User: How can a binder grip a surface where greasy isoleucine and phenylalanine side chains lie among lysines and acidic residues that prefer water? That is the problem at this site on the archaeal kinase binding protein CGI-121.

The target is: MIILFLKCRKPINKEIVERYKKIQVIDSRNLLCEEHLRYAIEQAKKAFERNQNISKDFFIEVVVRASAQNQIKKAFEIFGLRNSYEVAVFGEEIPKELIKEHGCEEMKITPDEERLRRVKKVFNVTDKEIATRKLSEKEALLGIIRERMALAFAE

The starting nanobody is: EVQLVESGGGLVQPGGSLRLSCAASGRTDSADAMGWFRQAPGKGRELVASIYIYFAGTYYPDSVEGRFTISRDNAKRMVYLQMNSLRAEDTAVYYCAALKYRRGGVEVDYWGQGTQVTVSS

The predicted pose of the binder on its target:
Amino acid sequence: MIILFLKCRKPINKEIVERYKKIQVIDSRNLLCEEHLRYAIEQAKKAFERNQNISKDFFIEVVVRASAQNQIKKAFEIFGLRNSYEVAVFGEEIPKELIKEHGCEEMKITPDEERLRRVKKVFNVTDKEIATRKLSEKEALLGIIRERMALAFAE
Amino acid sequence: EVQLVESGGGLVQPGGSLRLSCAASGRTDSADAMGWFRQAPGKGRELVASIYIYFAGTYYPDSVEGRFTISRDNAKRMVYLQMNSLRAEDTAVYYCAALKYRRGGVEVDYWGQGTQVTVSS
């Protein structure tokens, strides 16, 4: 599985995703870090193995799992492309034409203060919940998100 | 081709209830979910309920959660929207829709013609 994070000069919109059969492209602004996405991929694999998937498409299931939602619509409200300059690409190939056309460069997801604040809002994580973990803010938030992803379909 | 025909709209007082029905005909094997949208005057269409065809699950936005219930009858190819505790802000044209889930997101394949719901005292 290839994972690539891109910062682009030209925005990417959802219509372009259907041109590529072997990858998914998501807006990465609400993604905490690379481990967030890697865990979502693992959870999507388990969902298919356990017949707990809610999508026929593995790439859609990864988006669902990454969102810690049990509804595809809500998952795409969080990670769907919408005039997006920061994107995550995952799948079986590198989209060289997309990268060239949009002037994209590889980046790393850095959980700076603004990203941490944004992710806390999106996932409804309180500072009180984070404080109980006795970990760095990033590590606590990652742990909380991973737990919610694992439990989203338990209820 | 799929045709979607809504019925059950009308005038109702605040706090009242209505049940909308949607009959689906034609090739039905392409949809991933059925949904209800509404469009208030001067606004865009808003998804207010959806139900998966092949998996368990429903969706409601916060504005209608607890008041609206979507259901379906597979044998009759019917989809229903039960609307309770109606408010003036629920006044809109309501559309039945056939939905597809794609890697780019949720798309509408087919729209019904719409049925007017008016909540007024």

Expert: It has to cover nonpolar surface while leaving charged groups either wet or paired. All structures and binding outcomes here are computed, not measured. Numbering runs sequentially along each chain, rather than by an antibody scheme. Each step makes its swaps in the binder, building on the best design so far, and is judged against that design.

User: Y101D and G105N both lie in CDR3, where Y101 rests on target I72 and G105 grazes target F76. Is the pair favourable for binding?

Expert: No, it is predicted to be highly unfavourable, and no reliable bound arrangement emerges. Putting a charge beside the target's isoleucine may be costly, though losing the flexible glycine could also matter.

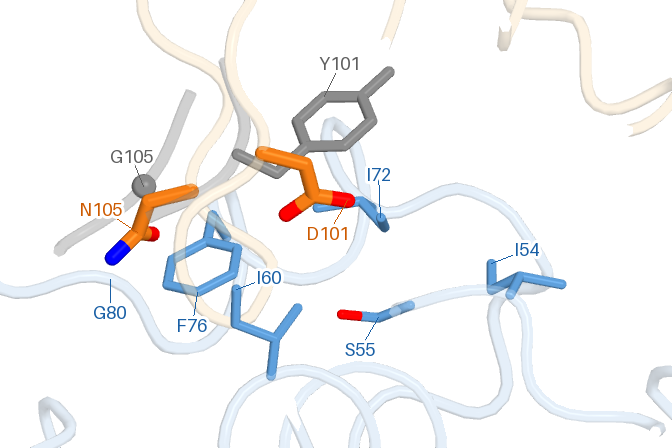
Y101D and G105N are laid onto the earlier pose near target I60, I72 and F76, with old side chains gray, new ones orange and target residues blue. In every panel, a dashed line is a polar contact in that particular model; some don't hold up in repeat predictions, and the text doesn't count them.

User: Take Y52K with G104N. In CDR2, Y52 lies against target I54 and I72 and hydrogen-bonds to the I72 backbone. In CDR3, the G104 backbone bonds to target E18. Stronger or weaker?

Expert: Much weaker in the prediction, with the binder's placement uncertain. Lysine probably covers isoleucines poorly, and asparagine may strain the loop.

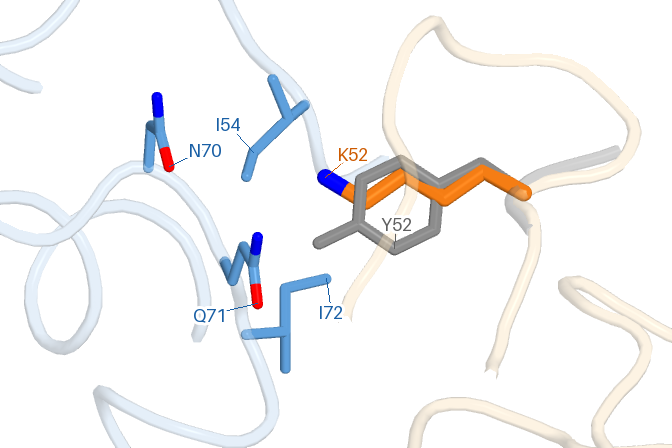
Y52K is overlaid on the earlier pose beside target I54 and I72.

User: I only have budget for improvements. Does Y52N with G105W qualify, replacing that same tyrosine and the glycine near target F76?

Expert: It doesn't; predicted binding drops sharply, leaving no trustworthy contacts. Asparagine may be too small and polar to span the target's two isoleucines, while tryptophan could crowd CDR3.

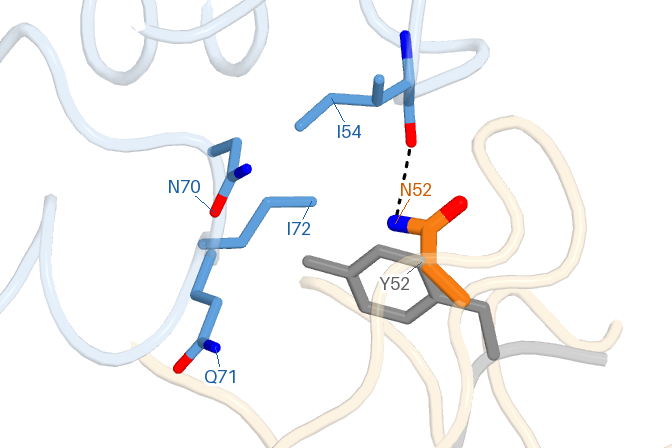
Y52N appears with target I54, N70, Q71 and I72.

User: Summarise the consequence of Y59N with Y101K. Y59 in CDR2 touches target Q71, K73 and K74, and binder Y101 covers target I72.

Expert: Greatly reduced predicted binding, without a dependable pose. Two packing rings disappear, and the new lysine may be unwelcome near the target's own lysines.

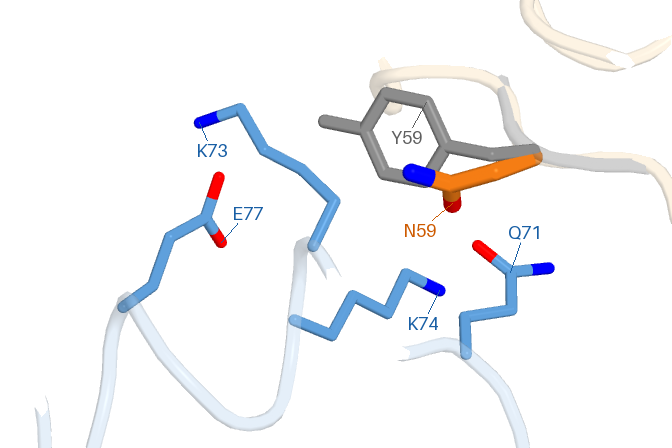
Y59N is placed on the earlier pose near target Q71, K73 and K74.

User: D32G removes a CDR1 salt bridge to target K56, and Y59R replaces the ring beside target K73 and K74. Should I prioritize this pair?

Expert: No, deprioritize it; computed binding falls steeply. The geometry is unresolved, but both swaps make the binder more positive, which plausibly suits these lysines badly.

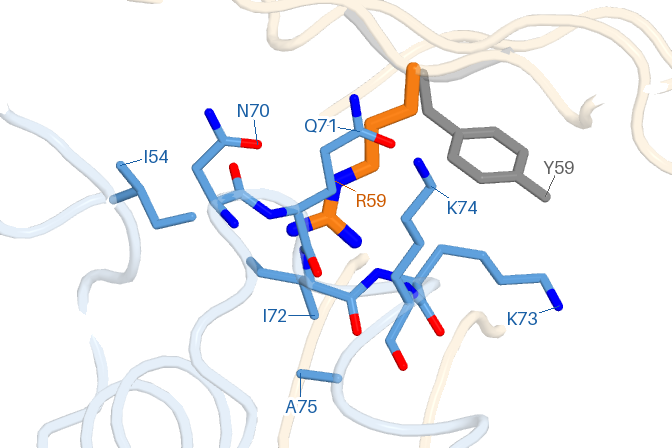
Y59R is superimposed on the earlier pose by target Q71, I72, K73 and K74.

User: Would you expect Y52V with F55Y to destabilise the complex? Binder Y52 spans target I54 and I72, while F55, also in CDR2, lies along target N53, I54, S55 and K56.

Expert: Yes, the modelled complex is less stable. Binder V52 makes no lasting contact, and Y55 keeps only target I54. Lost packing at both positions is a likely explanation.

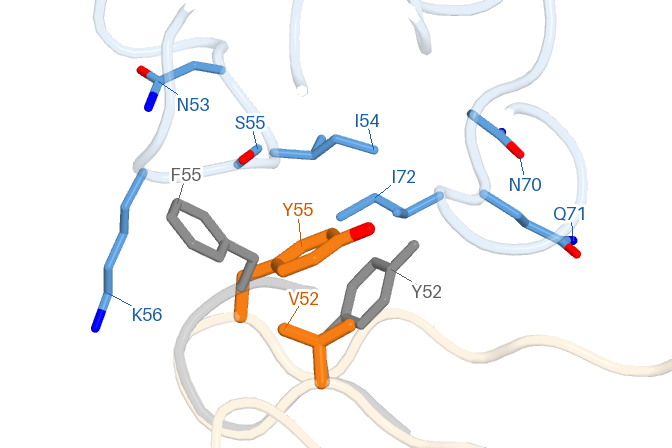
F55Y and Y52V are shown with target N53 through K56 and I72.

User: Is Y54L with G105A favourable? Y54 in CDR2 leans on target K56, and binder G105 only brushes target F76.

Expert: No, the prediction is strongly unfavourable and gives no clear docking position. A flat ring may support lysine's hydrocarbon stem better than leucine does, or CDR3 may need its glycine.

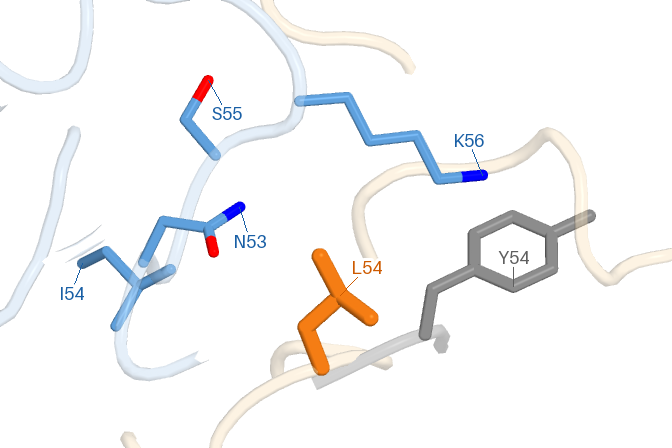
Y54L is shown beside target N53 through K56.

User: F55I alone replaces the ring lying along target N53 through K56. Stronger or weaker?

Expert: Far weaker, as modelled, with no convincing pose. This loss belongs to a single swap. Isoleucine is also hydrophobic, so the ring's shape and reach probably matter.

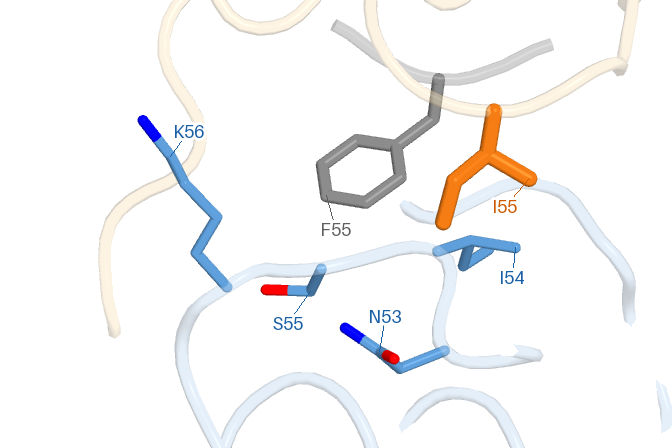
F55I appears with target N53, I54, S55 and K56.

User: Does F55I earn a place in my budget when joined by Y59W, which enlarges the ring touching target Q71, K73 and K74?

Expert: It doesn't; expected binding goes far down, and placement is again unreliable. Tryptophan apparently cannot make up for the missing phenylalanine. The starting nanobody remains the best design so far.

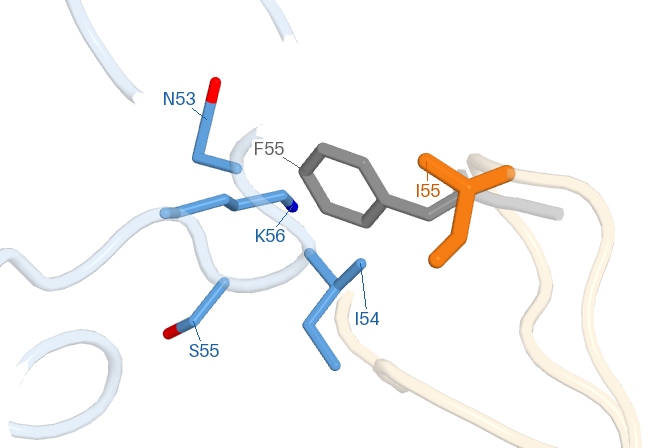
F55I is laid onto the earlier pose alongside target N53 through K56.

User: Summarise the effect of V106P in CDR3, where valine touches target K73.

Expert: Enhanced predicted binding, so V106P carries forward. Proline keeps target K73 and adds target F76, although binder R103 stops packing against target Q24. The proline ring may both extend the nonpolar contact and stiffen the loop in a useful shape.

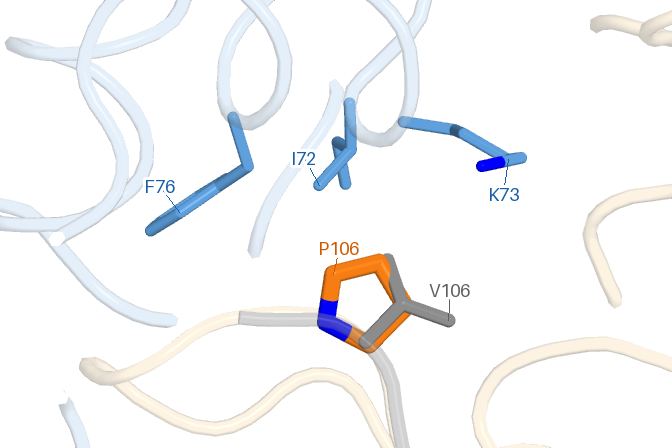
V106P is shown with target I72, K73 and F76.

User: Should I prioritize Y54V, replacing the tyrosine against target K56?

Expert: No; predicted binding falls, so Y54 stays. Valine finds no steady partner, probably because it is too short to reach the lysine.

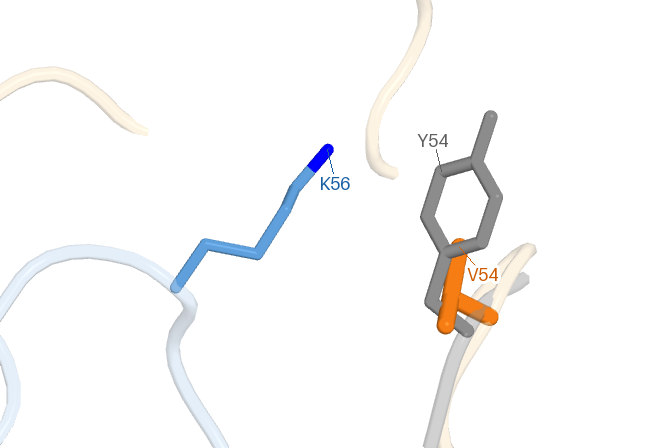
Y54V is shown beside target K56.

User: Would Y52V with Y59R destabilise the complex? These replace the rings on target I54 and I72 and on target Q71, K73 and K74.

Expert: Yes, severely, according to the prediction, which settles on no reliable arrangement. Each swap has appeared in another losing pair, but neither alone. Reduced packing and repulsion from the lysines could both contribute.

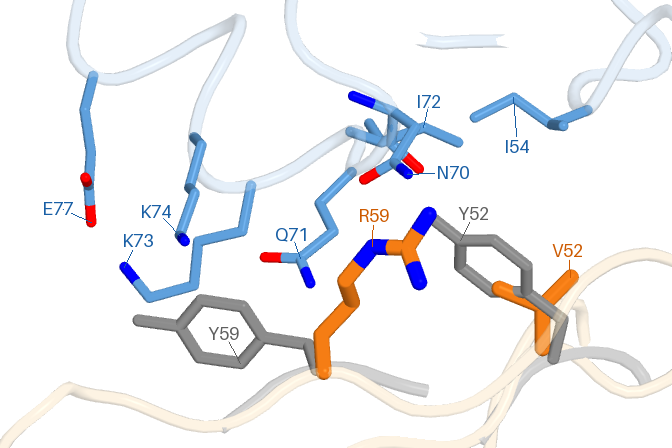
Y59R and Y52V are overlaid on the earlier pose near target I54 and Q71 through K74.

User: Is A31M with Y101F favourable? A31 in CDR1 has no consistent target contact, while binder Y101 rests on target I72.

Expert: Yes, it is predicted to be favourable, and both swaps join V106P in the best design so far. Binder M31 still has no steady partner, F101 keeps target I72, and binder P106 trades target K73 for I72. Dropping the hydroxyl may suit this nonpolar patch, but an indirect effect of methionine cannot be excluded.

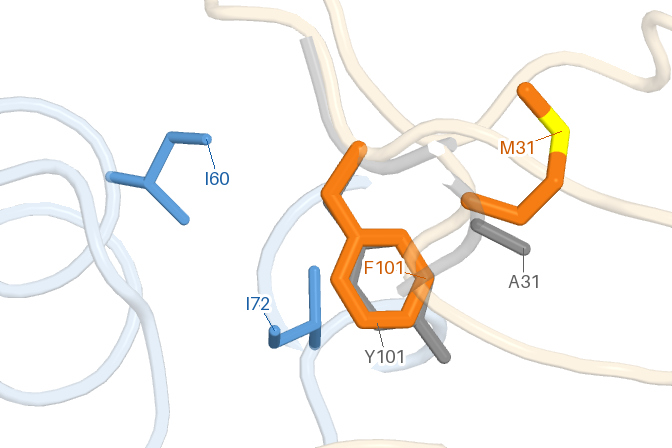
Y101F and A31M are shown with target I60 and I72.

User: Consider F101M with R103L. Binder F101 covers target I72. R103 in CDR3 hydrogen-bonds to the backbones of target V17, Y20 and I23, touches target V17, K21, D57 and F59, and bonds through its own backbone to target Q24. Stronger or weaker?

Expert: Much weaker by prediction, with no credible pose. Leucine cannot reproduce arginine's side-chain hydrogen bonds, a plausible cause, although an aromatic ring is lost in the same step.

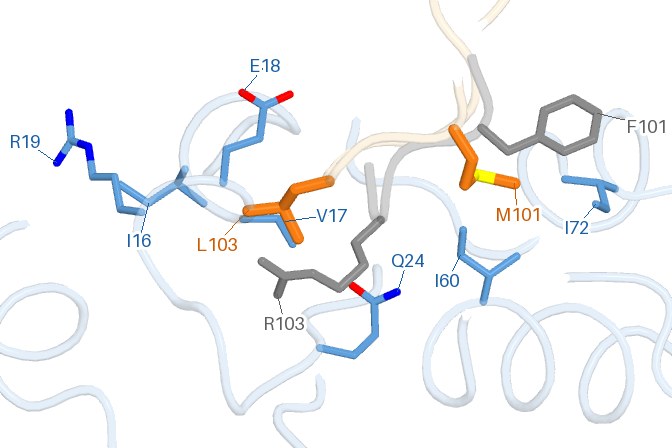
R103L and F101M are placed on the earlier pose near target V17, E18, Q24 and I72.

User: Does F101Y with R102Y qualify for the budget? The first restores tyrosine against target I72, and the second replaces a CDR3 arginine resting on target E18.

Expert: It doesn't; computed binding goes down, so the pair is dropped. Both positions keep their partners. Salt bridges form from binder R103 to target E18 and from binder E107 to target K14, while binder P106 loses target I72. The restored hydroxyl might disturb packing, but these mixed changes do not clearly explain the loss.

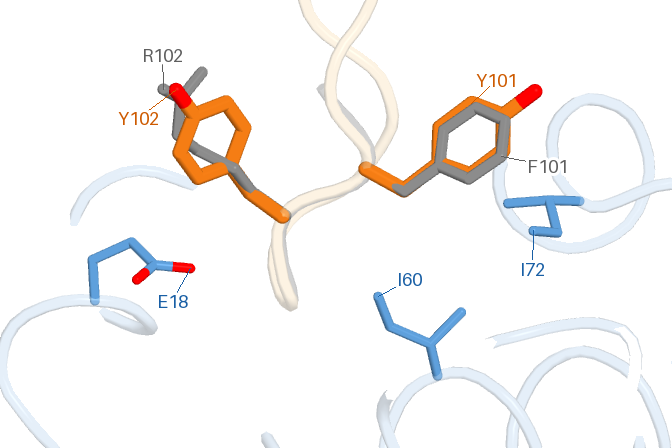
R102Y and F101Y appear with target E18, I60 and I72.

User: Summarise Y59E with R102Y, replacing the ring on target Q71, K73 and K74 and the arginine on target E18.

Expert: Enhanced binding is predicted, and both swaps are kept. Binder E59 touches target Q71 and K73, gives up K74, and hydrogen-bonds to the target backbone at I72 and K73. Binder Y102 stays on target E18, binder P106 regains target K73, and the previous step's two salt bridges appear again.

Glutamate plausibly suits backbone NH groups in a positive neighbourhood. The salt bridges accompany R102Y in both pairings, so that swap may contribute too, and neither gets sole credit.

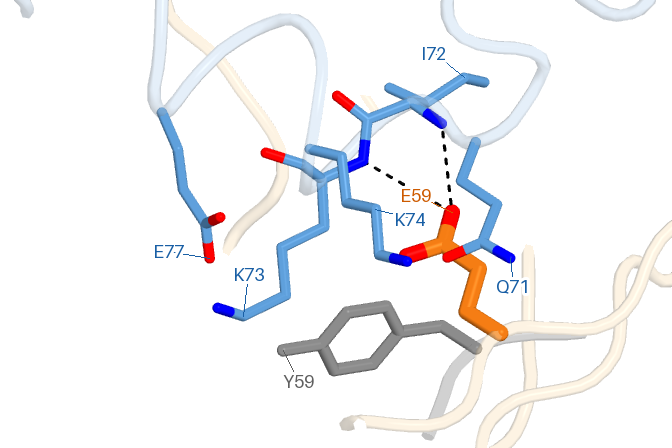
Y59E is shown with target Q71, I72, K73 and K74.

User: Which design is best overall?

Expert: The one carrying A31M, Y59E, Y101F, R102Y and V106P. Its predicted binding is far better than the starting nanobody's, and its interface is confidently modelled.

Its sequence is: EVQLVESGGGLVQPGGSLRLSCAASGRTDSMDAMGWFRQAPGKGRELVASIYIYFAGTEYPDSVEGRFTISRDNAKRMVYLQMNSLRAEDTAVYYCAALKFYRGGPEVDYWGQGTQVTVSS

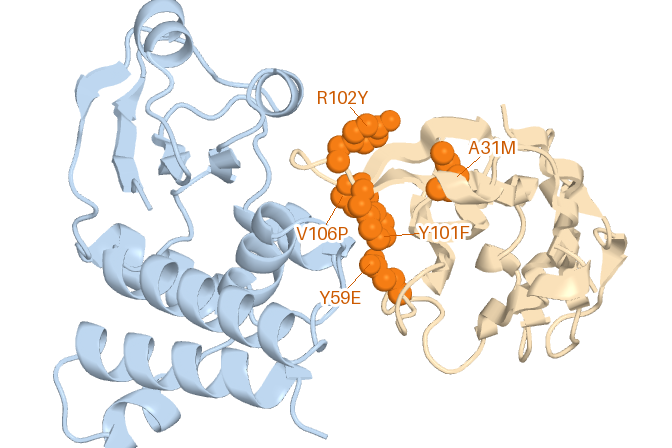
The whole final complex shows the target in pale blue, the binder in pale orange and the side chains changed from the start as orange spheres.

User: What does this target want from a binder?

Expert: The predictions favour nonpolar rings around target I54, I72 and F76, supplied by binder Y52, F55, F101 and P106, with binder Y54 against target K56. Single swaps give the clearest evidence, favouring phenylalanine over isoleucine at 55, tyrosine over valine at 54 and proline over valine at 106.

Around that patch, they favour matched polar groups. Binder R103 bonds to the target backbone and pairs with target E18 and D57, beside binder Y102 on E18. Binder E59 meets the backbone of target I72 and K73, while binder D32 and E107 pair with target K56 and K14, respectively.

They argue against trading the rings at binder 52, 54, 55 and 101 for nonaromatic side chains, putting positive charge at 59, or removing D32, R103 or the glycines at 104 and 105. Apart from positions 54 and 55, those cautions rest on paired swaps and are less certain.